The target was an FHA domain-containing protein from Chloroflexota.

Target sequence, possibly a single domain of the protein: MAGETRKFDHDTNPELTADPAIKPIDLGMPRPWRIALRLMDFQMQMIFDLGGTIVIGRAHPESGFYPDVDLGGFKGNEMGVSREHLYFKLDGDRVTVIDNGSANGTHLNGVWMKPHEAYPIRHGDEITLGLMKLQVELLTNPFF

Starting minibinder sequence: QEWLELRVGPPSEEEIMRRFSQVMGRMPPGLRRQFIQALTRVFGSEEVAEEAAEALENGDFERLNELLEGLSPEQRELFMRVLPYFRDEILSQ

The two are predicted to dock like this:
Amino acid sequence: MAGETRKFDHDTNPELTADPAIKPIDLGMPRPWRIALRLMDFQMQMIFDLGGTIVIGRAHPESGFYPDVDLGGFKGNEMGVSREHLYFKLDGDRVTVIDNGSANGTHLNGVWMKPHEAYPIRHGDEITLGLMKLQVELLTNPFF
Amino acid sequence: QEWLELRVGPPSEEEIMRRFSQVMGRMPPGLRRQFIQALTRVFGSEEVAEEAAEALENGDFERLNELLEGLSPEQRELFMRVLPYFRDEILSQ
């Protein structure tokens, strides 16, 4: 009878040890890019290090949501910035951005970005989140 | 023309846990299984790993901090690296 629950306090489940899809977890991180987002309308820049996924948006304290980079303090809501608007990611050694289905869209150098698609970023690129205009500076790259 | 600078520093341990907790509800079951395996390596116990995962899922940071107090500095650092790794996996779904 197979009604018995296998609750083991050991490292392996026999079914799991036979599964070739189990991968070692790689906890190494690439050397971070240092990125400045220049908020053109405010003559301010925000500088962050990019090692994993960075969420750009505006905080919504009522639901407890906080992005990694919060544009709410720069009229993000009024300028149409979504809570979870844009992701910055590394794809190998390339910086990419992804619109996460924002309400008012994202433009890269004036061209509308298709939601959920990765777009490469170069130093000096302009990204507009709704009406908020940002210029991207790539400040640190260990491979250049 | 002066540009004022705001540096967004590396996240604190509290921020790492909070940011992960915000997205944990999006974790598919297969990824959750891998997450529990990773936490089991951190805590040395699947039972404690499940308790930590539940605390994260519920935003019970008081309980989570109690579980972390039993870790060595090395294990704690590993825990703080596991969370961003799985957050990135969730956000890549």
């Amino acid at each position: 009878m197979a009604g018995e629950t296998r609750k083991f306090d050991h490292d392996t489940n026999p079914e799991l040890t036979a599964d070739p899809a189990i991968k070692p977890i790689d906890l190494g991180m690439p050397r971070p890019w240092r990125i400045a987002l220049r908020l053109m309308d405010f003559q301010m820049q925000m500088i962050f290090d990019l090692g994993g996924t960075i969420v750009i948006g505006r905080a919504h304290p009522e639901s407890g949501f906080y992005p990694d980079v919060d544009l709410g303090g720069f009229k993000g809501n009024e300028m149409g910035v979504s809570r979870e608007h844009l992701y910055f990611k590394l794809d190998g050694d390339r910086v990419t951005v992804i619109d996460n289905g924002s309400a008012n869209g994202t433009h890269l150098n004036g061209v509308w970005m298709k939601p959920h698609e990765a777009y490469p970023i170069r130093h000096g690129d302009e990204i507009t989140l709704g009406l908020m205009k940002l210029q991207v500076e790539l400040l640190t790259n260990p491979f250049f | 023309q002066e540009w004022l600078e705001l540096r967004v520093g590396p996240p604190s341990e509290e921020e790492i846990m909070r940011r992960f907790s915000q997205v944990m509800g999006r974790m598919p079951p297969g990824l959750r299984r891998q997450f529990i395996q990773a936490l089991t390596r951190v805590f040395g116990s699947e039972e404690v790993a499940e308790e930590a995962a539940e605390a994260l899922e519920n935003g019970d940071f008081e309980r989570l901090n109690e579980l972390l107090e039993g870790l060595s500095p090395e294990q704690r650092e590993l825990f703080m690296r596991v969370l961003p790794y799985f957050r990135d996996e969730i956000l890549s779904q």

All structures were computed, and each reported effect rests on a prediction model's score for the interface rather than on a measurement.

## Variant 1: L4N, L6I, R26T

The binder mutations L4N, L6I and R26T gave a design far inferior to the start by the score. Originally, binder Leu4 and Leu6 had formed backbone hydrogen bonds along the target strand bearing Gln43, Gln45 and Ile47. Leu4 had also rested against target Met44, while binder Arg26 made a salt bridge with target Glu84.

The variant could not be placed reliably on the target. Losing a nonpolar contact and a charge pair together was a plausible cause, but no single mutation could be blamed. The starting design was kept.

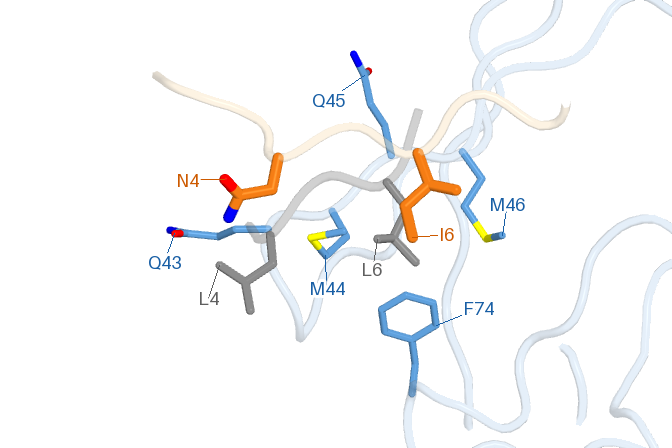
L6I and L4N are shown near target Gln43, Met44, Gln45, Met46 and Phe74, with old side chains in gray, new ones in orange and target residues in blue. Here and below, any dashes link polar atoms that lie close in one sampled model; some don't hold up in repeat predictions, and the text doesn't count them.

## Variant 2: E5T, Q22S, F43I

Together, E5T, Q22S and F43I were expected to hurt. Binder Thr5 kept the contacts of Glu5 with target Gln45 and Ile47, and binder position 43 had no lasting contact in either form. Binder Ser22 still touched target Phe65 but lacked glutamine's hydrogen bond to the backbone of target Tyr66, probably because serine was too short. Binder Arg87 also lost its bond to the backbone of target Thr53. These losses may have explained the decline, and the mutations were dropped.

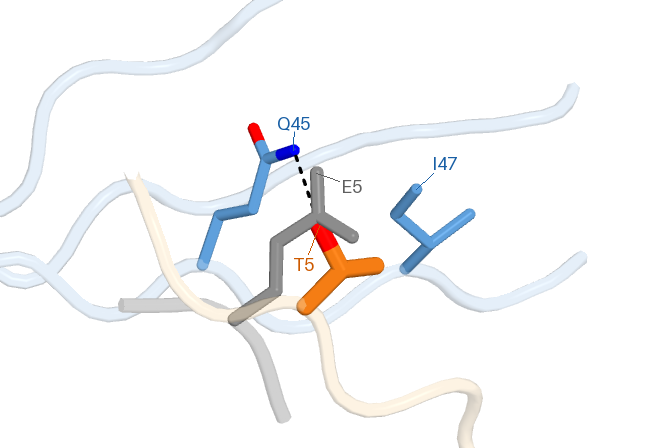
E5T is shown beside target Gln45 and Ile47.

## Variant 3: E2W, R87N, D88H

Combining E2W, R87N and D88H was strongly disfavored by the calculation. Binder Glu2 had made no steady contact, but binder Arg87 and Asp88 had hydrogen-bonded to target Thr53, and Arg87 had paired with target Asp68. Asparagine offered neither the charge nor the reach of arginine, so disruption of this polar cluster was a reasonable inference. With no dependable model of the new complex, it could not be checked. The start remained the best design so far.

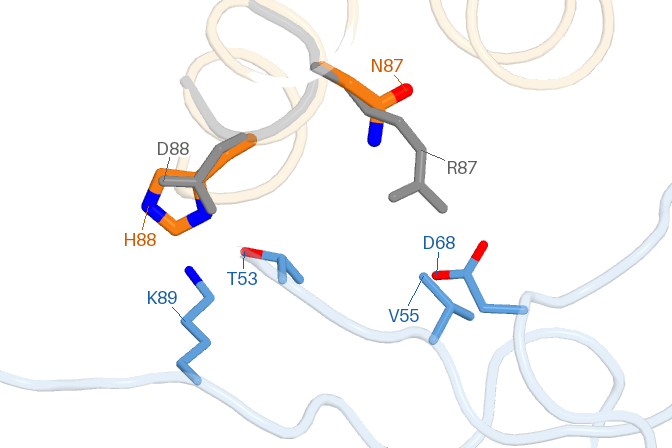
D88H and R87N are overlaid on the earlier design's pose, near target Thr53, Val55, Asp68 and Lys89.

## Variant 4: E5T, A38K, R87Y

The set E5T, A38K and R87Y was expected to hurt greatly and was discarded. Again, no trustworthy bound arrangement emerged. Binder Thr5 had preserved the local contacts in variant 2, which cast more suspicion on the other mutations. Tyrosine at binder position 87 could not form the salt bridge with target Asp68, and lysine brought a charge where binder Ala38 had grazed the nonpolar target Ile25.

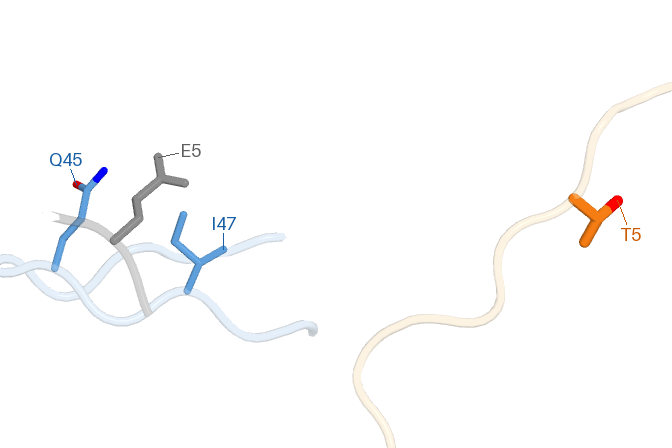
E5T is overlaid on the earlier design's pose, beside target Gln45 and Ile47.

## Variant 5: V8L

The single mutation V8L was superior to the start by the score. Binder Val8 had contributed backbone hydrogen bonding to target Ile47. Leu8 retained this and also packed against target Phe48 and Val69, suggesting that its longer side chain reached a hydrophobic patch that valine could not. The binder shifted as well, bringing its Arg81 against target Met29 and its Asp88 against target Gly52. V8L was carried forward.

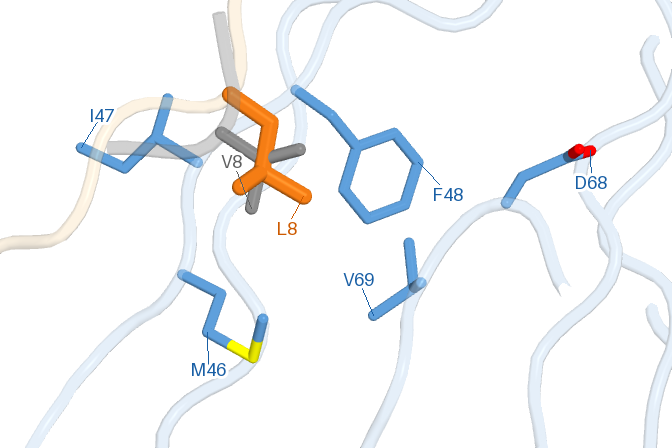
V8L is shown among target Met46, Ile47, Phe48, Asp68 and Val69.

## Variant 6: L8R, R19T

With L8R and R19T, the design scored as far inferior to the best design so far. Binder Arg8 kept the backbone pairing and the contact with target Phe48, but traded target Val69 for packing and a backbone hydrogen bond at target Asp68. Binder Arg19 had formed a salt bridge with that aspartate, whereas Thr19 only brushed it.

The binder moved, separating its Trp3 from target Leu39 and its Leu78 from target Leu27. Either a charge at the hydrophobic patch or the missing salt bridge could have been costly. Neither mutation was kept.

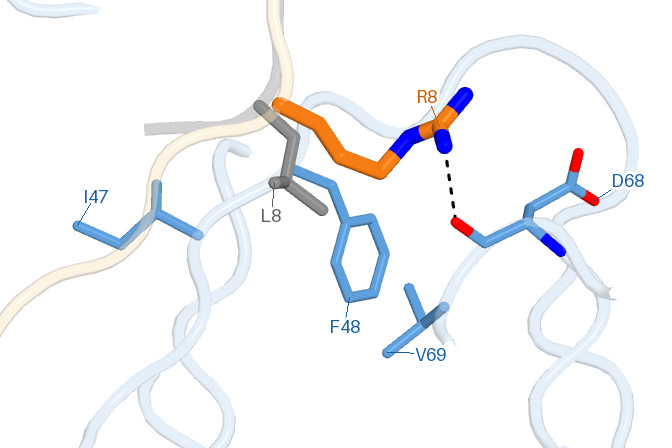
L8R is shown near target Ile47, Phe48, Asp68 and Val69, with the old binder laid onto the new pose.

## Variant 7: E54Q

E54Q left the score essentially unchanged. Neither glutamate nor glutamine at this site in the binder's third helix engaged the target consistently, so the charge seemed unimportant to the interface. The contact between binder Arg81 and target Met29 disappeared without evident cost. The mutation was not adopted.

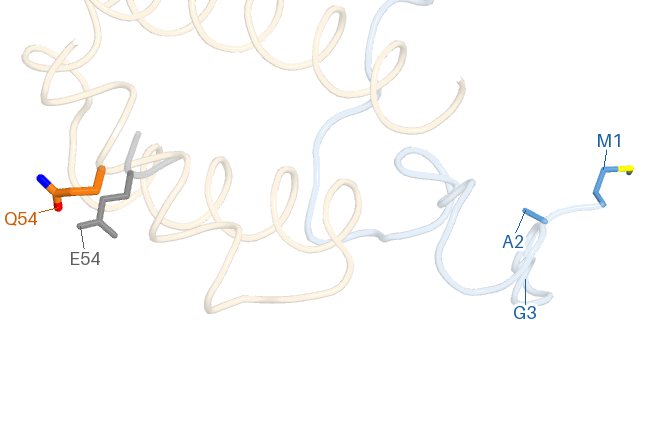
E54Q is shown with target Met1, Ala2 and Gly3.

## Variant 8: E51D, F86L

The pair E51D and F86L was disfavored by the calculation and set aside. Binder position 51 lay outside the interface, and binder Leu86 touched target Ile25 as Phe86 had. Binder Arg81 lost target Met29, but that had been harmless in variant 7. The aromatic ring may have filled its space better, though the contacts did not explain the result.

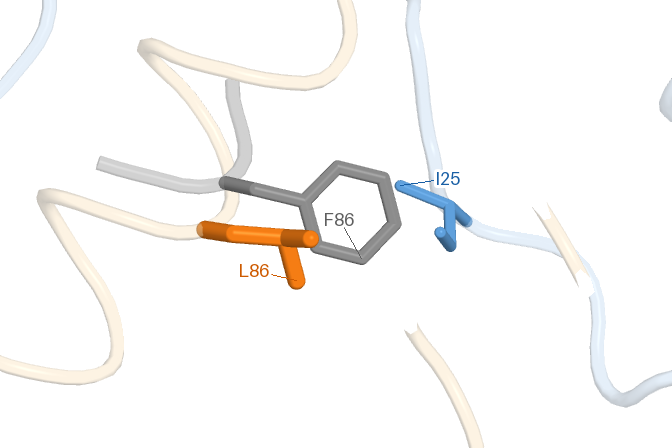
F86L is shown beside target Ile25.

## Variant 9: L4P, L6I

L4P and L6I were jointly expected to help. Binder Pro4 stayed against target Met44 and kept the backbone bond to target Gln45. The bond to target Gln43 was lost, consistent with proline's lack of an amide hydrogen. Binder Ile6 preserved the strand pairing and added packing against target Met44 and Phe74.

As the binder repositioned, its Trp3 gained a backbone hydrogen bond to target Gln45, while its Glu5 lost a hydrogen bond to that residue. Binder Trp3 and Leu78 also left target Leu39 and Leu27, respectively.

Proline may have stiffened the loop entering the strand, and isoleucine generally suits strands. Neither could be credited alone, and L6I had also been part of the strongly disfavored variant 1. Both were carried forward.

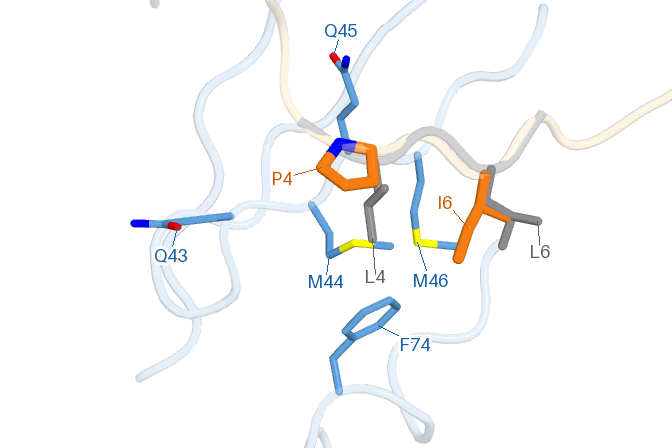
L6I and L4P are shown with target Gln43, Met44, Gln45, Met46 and Phe74.

## Variant 10: I6L, A38Q

The reversion I6L, made with A38Q, was expected neither to help nor to hurt. Binder Leu6 held the backbone bonds but lay against target Met46 instead of Met44 and Phe74. Binder Gln38 reached target Ile25, where alanine had no steady contact, and binder Phe86 regained its contact there. The mutations might each have been neutral or might have offset one another. The best design so far stayed as it was.

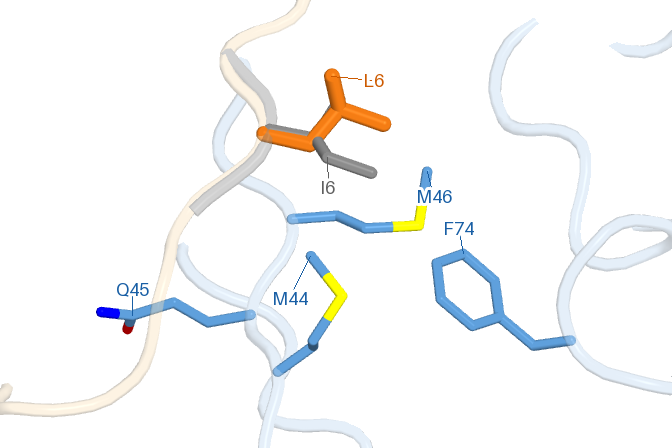
I6L is shown near target Met44, Gln45, Met46 and Phe74.

## Variant 11: E5T, A38Q, R41E

E5T, A38Q and R41E together were favored by the calculation. Binder Thr5 packed against target Gln45 and Ile47 and restored the hydrogen bond to Gln45 that Glu5 had lost, although binder Trp3 gave up its backbone bond there. Binder Gln38 and Phe86 again met target Ile25. Binder Arg41 had touched the target's own Thr5, whereas Glu41 made no persistent contact.

Threonine's preference for strands and the added packing were both plausible contributors. However, E5T and A38Q had each appeared earlier in combinations that brought no gain, so the credit could not be divided. All three mutations were retained.

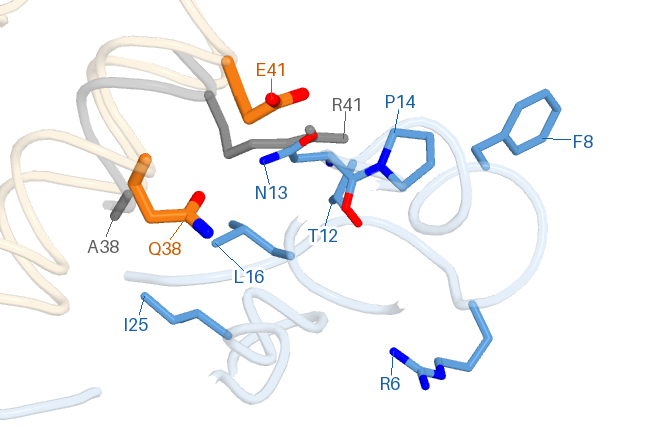
R41E and A38Q are shown with target residues including Arg6, Phe8, Leu16 and Ile25.

## Variant 12: P4W, L8W, Y85V

Introducing P4W, L8W and Y85V made the design far inferior by the score. Binder Trp4 kept proline's contacts and recovered the backbone bond to target Gln43. Binder Leu8 had by now nestled against target Met46, Phe48 and Val69, but Trp8 packed only against Val69, suggesting that the bulky ring fitted poorly. Binder Val85 still touched target Ile25 and Leu27, though with less surface to offer than tyrosine. Position 8 showed the clearest loss but was not isolated. The set was rejected.

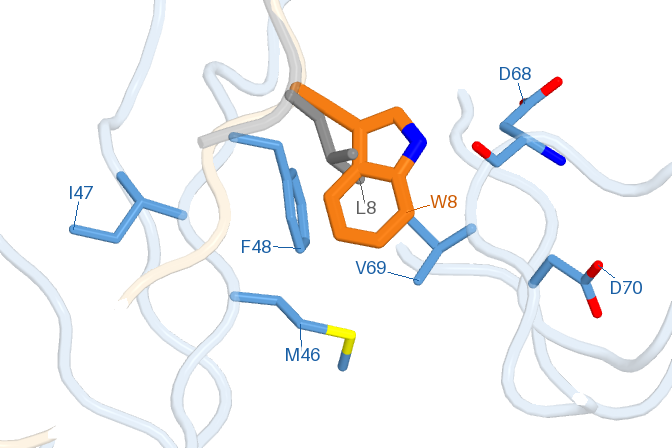
L8W is shown among target Met46, Ile47, Phe48, Asp68, Val69 and Asp70.

## Variant 13: E46R, E47R, V82L

E46R, E47R and V82L scored about level with the best design so far. The charge reversals sat in the binder's third helix, clear of the target. Binder Leu82 made fuller contact with target Leu27 than valine had, but this extra packing came with no net benefit. None was carried forward.

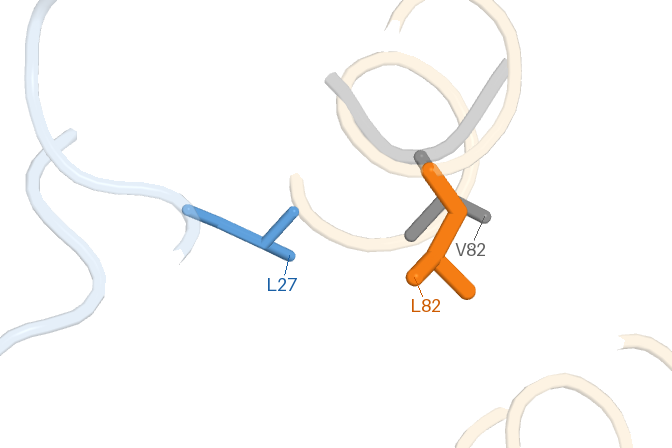
V82L is shown beside target Leu27.

## Variant 14: E46R, G59H

Pairing E46R with G59H was neutral in the calculation. Neither binder position, one helical and one in a loop, had steady contact with the target before or after. This supported the view that the region around the third helix mattered little to the interface, and both mutations were left out.

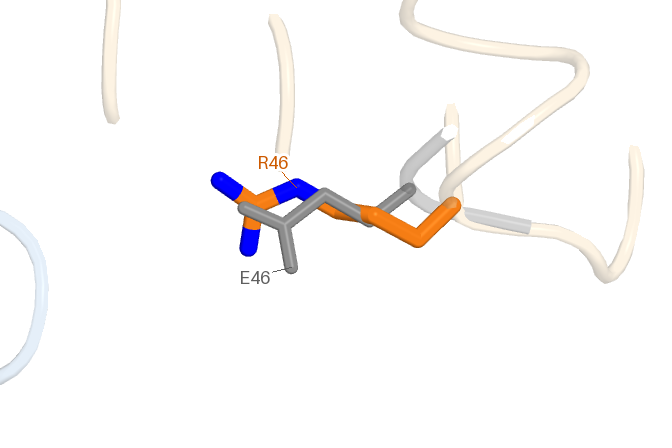
E46R is shown with no target residue near enough to be drawn.

## Variant 15: R81Y, D88H

R81Y with D88H was expected to hurt severely. Binder Arg81 had only skimmed target Leu27, and Tyr81 settled against target Met29. Binder His88 kept contact with target Gly52 and a hydrogen bond to target Thr53, but lost aspartate's bond to the Thr53 backbone.

The changes spread further. Binder Leu78 and Tyr85 gained target Ile22 and Met29, respectively, while binder Gln38 and Tyr85 left target Ile25 and binder Gln22 left target Phe65. Both variants containing D88H had fared very poorly, suggesting a preference for aspartate, although it was never changed alone. The pair was dropped.

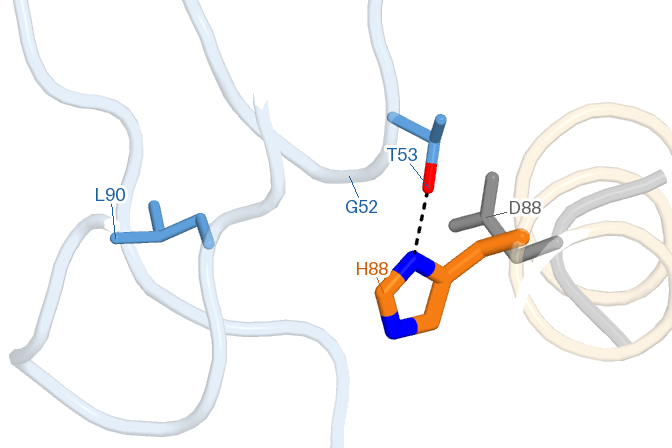
D88H is shown near target Gly52, Thr53 and Leu90.

## Variant 16: P4R, Q22Y, E41T

The combination of P4R, Q22Y and E41T was inferior by the score and was not kept. Binder Arg4 maintained proline's contacts and added the backbone bond to target Gln43, while binder position 41 remained unengaged. Binder Tyr22 lay against target Phe65 but, like serine earlier, made no hydrogen bond to the backbone of target Tyr66. That loss, or a more flexible loop without proline, could have accounted for the decline.

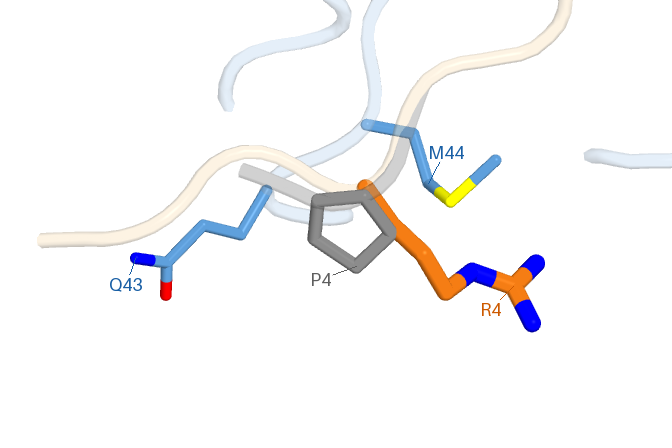
P4R is shown beside target Gln43 and Met44.

## The final design

The best design overall was variant 11, which carried L4P, E5T, L6I, V8L, A38Q and R41E. It was far superior to the start by the score, and its interface was predicted with confidence.

Final sequence: QEWPTIRLGPPSEEEIMRRFSQVMGRMPPGLRRQFIQQLTEVFGSEEVAEEAAEALENGDFERLNELLEGLSPEQRELFMRVLPYFRDEILSQ

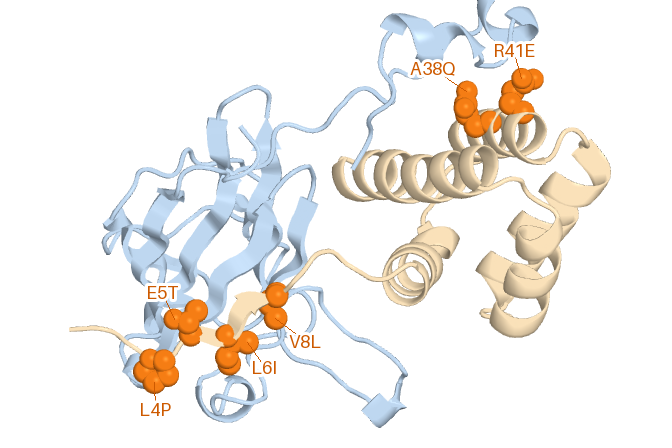
The final complex is shown with the target in pale blue, the binder in pale orange and side chains that differ from the start as orange spheres.

## What the predictions favored

The predictions favored a binder strand paired with target Gln45 and Ile47, with medium-sized hydrophobic side chains covering the adjoining surface. Binder Leu8, against target Met46, Phe48 and Val69, had the firmest support because its gain was isolated. Binder Pro4, Thr5 and Ile6 were favored within combinations, supplying a rigid loop residue, a small hydrogen-bonding side chain and branched packing against target Met44 and Phe74. Binder Trp3 covered target Arg38, Met40, Gln43 and Met44 but was never varied.

On the helices, the favored designs kept long, positive side chains facing the target's acids: binder Arg19 and Arg87 at target Asp68, and binder Arg26 at target Glu84. They also kept polar groups able to reach the target backbone, with binder Gln22 at target Tyr66 and binder Asp88 at target Thr53. Binder Gln38 and the aromatic Tyr85 and Phe86 covered the area around target Ile25. Binder Leu91 and Ser92, both untested, met target Tyr87 and Lys89, respectively.

The calculations argued against arginine or tryptophan at binder position 8, smaller side chains at 85 and 86, and replacements that broke the helices' salt bridges or hydrogen bonds to the target backbone, although each warning came from combined mutations. Charge changes on the binder's third helix, away from the target, offered no predicted gain.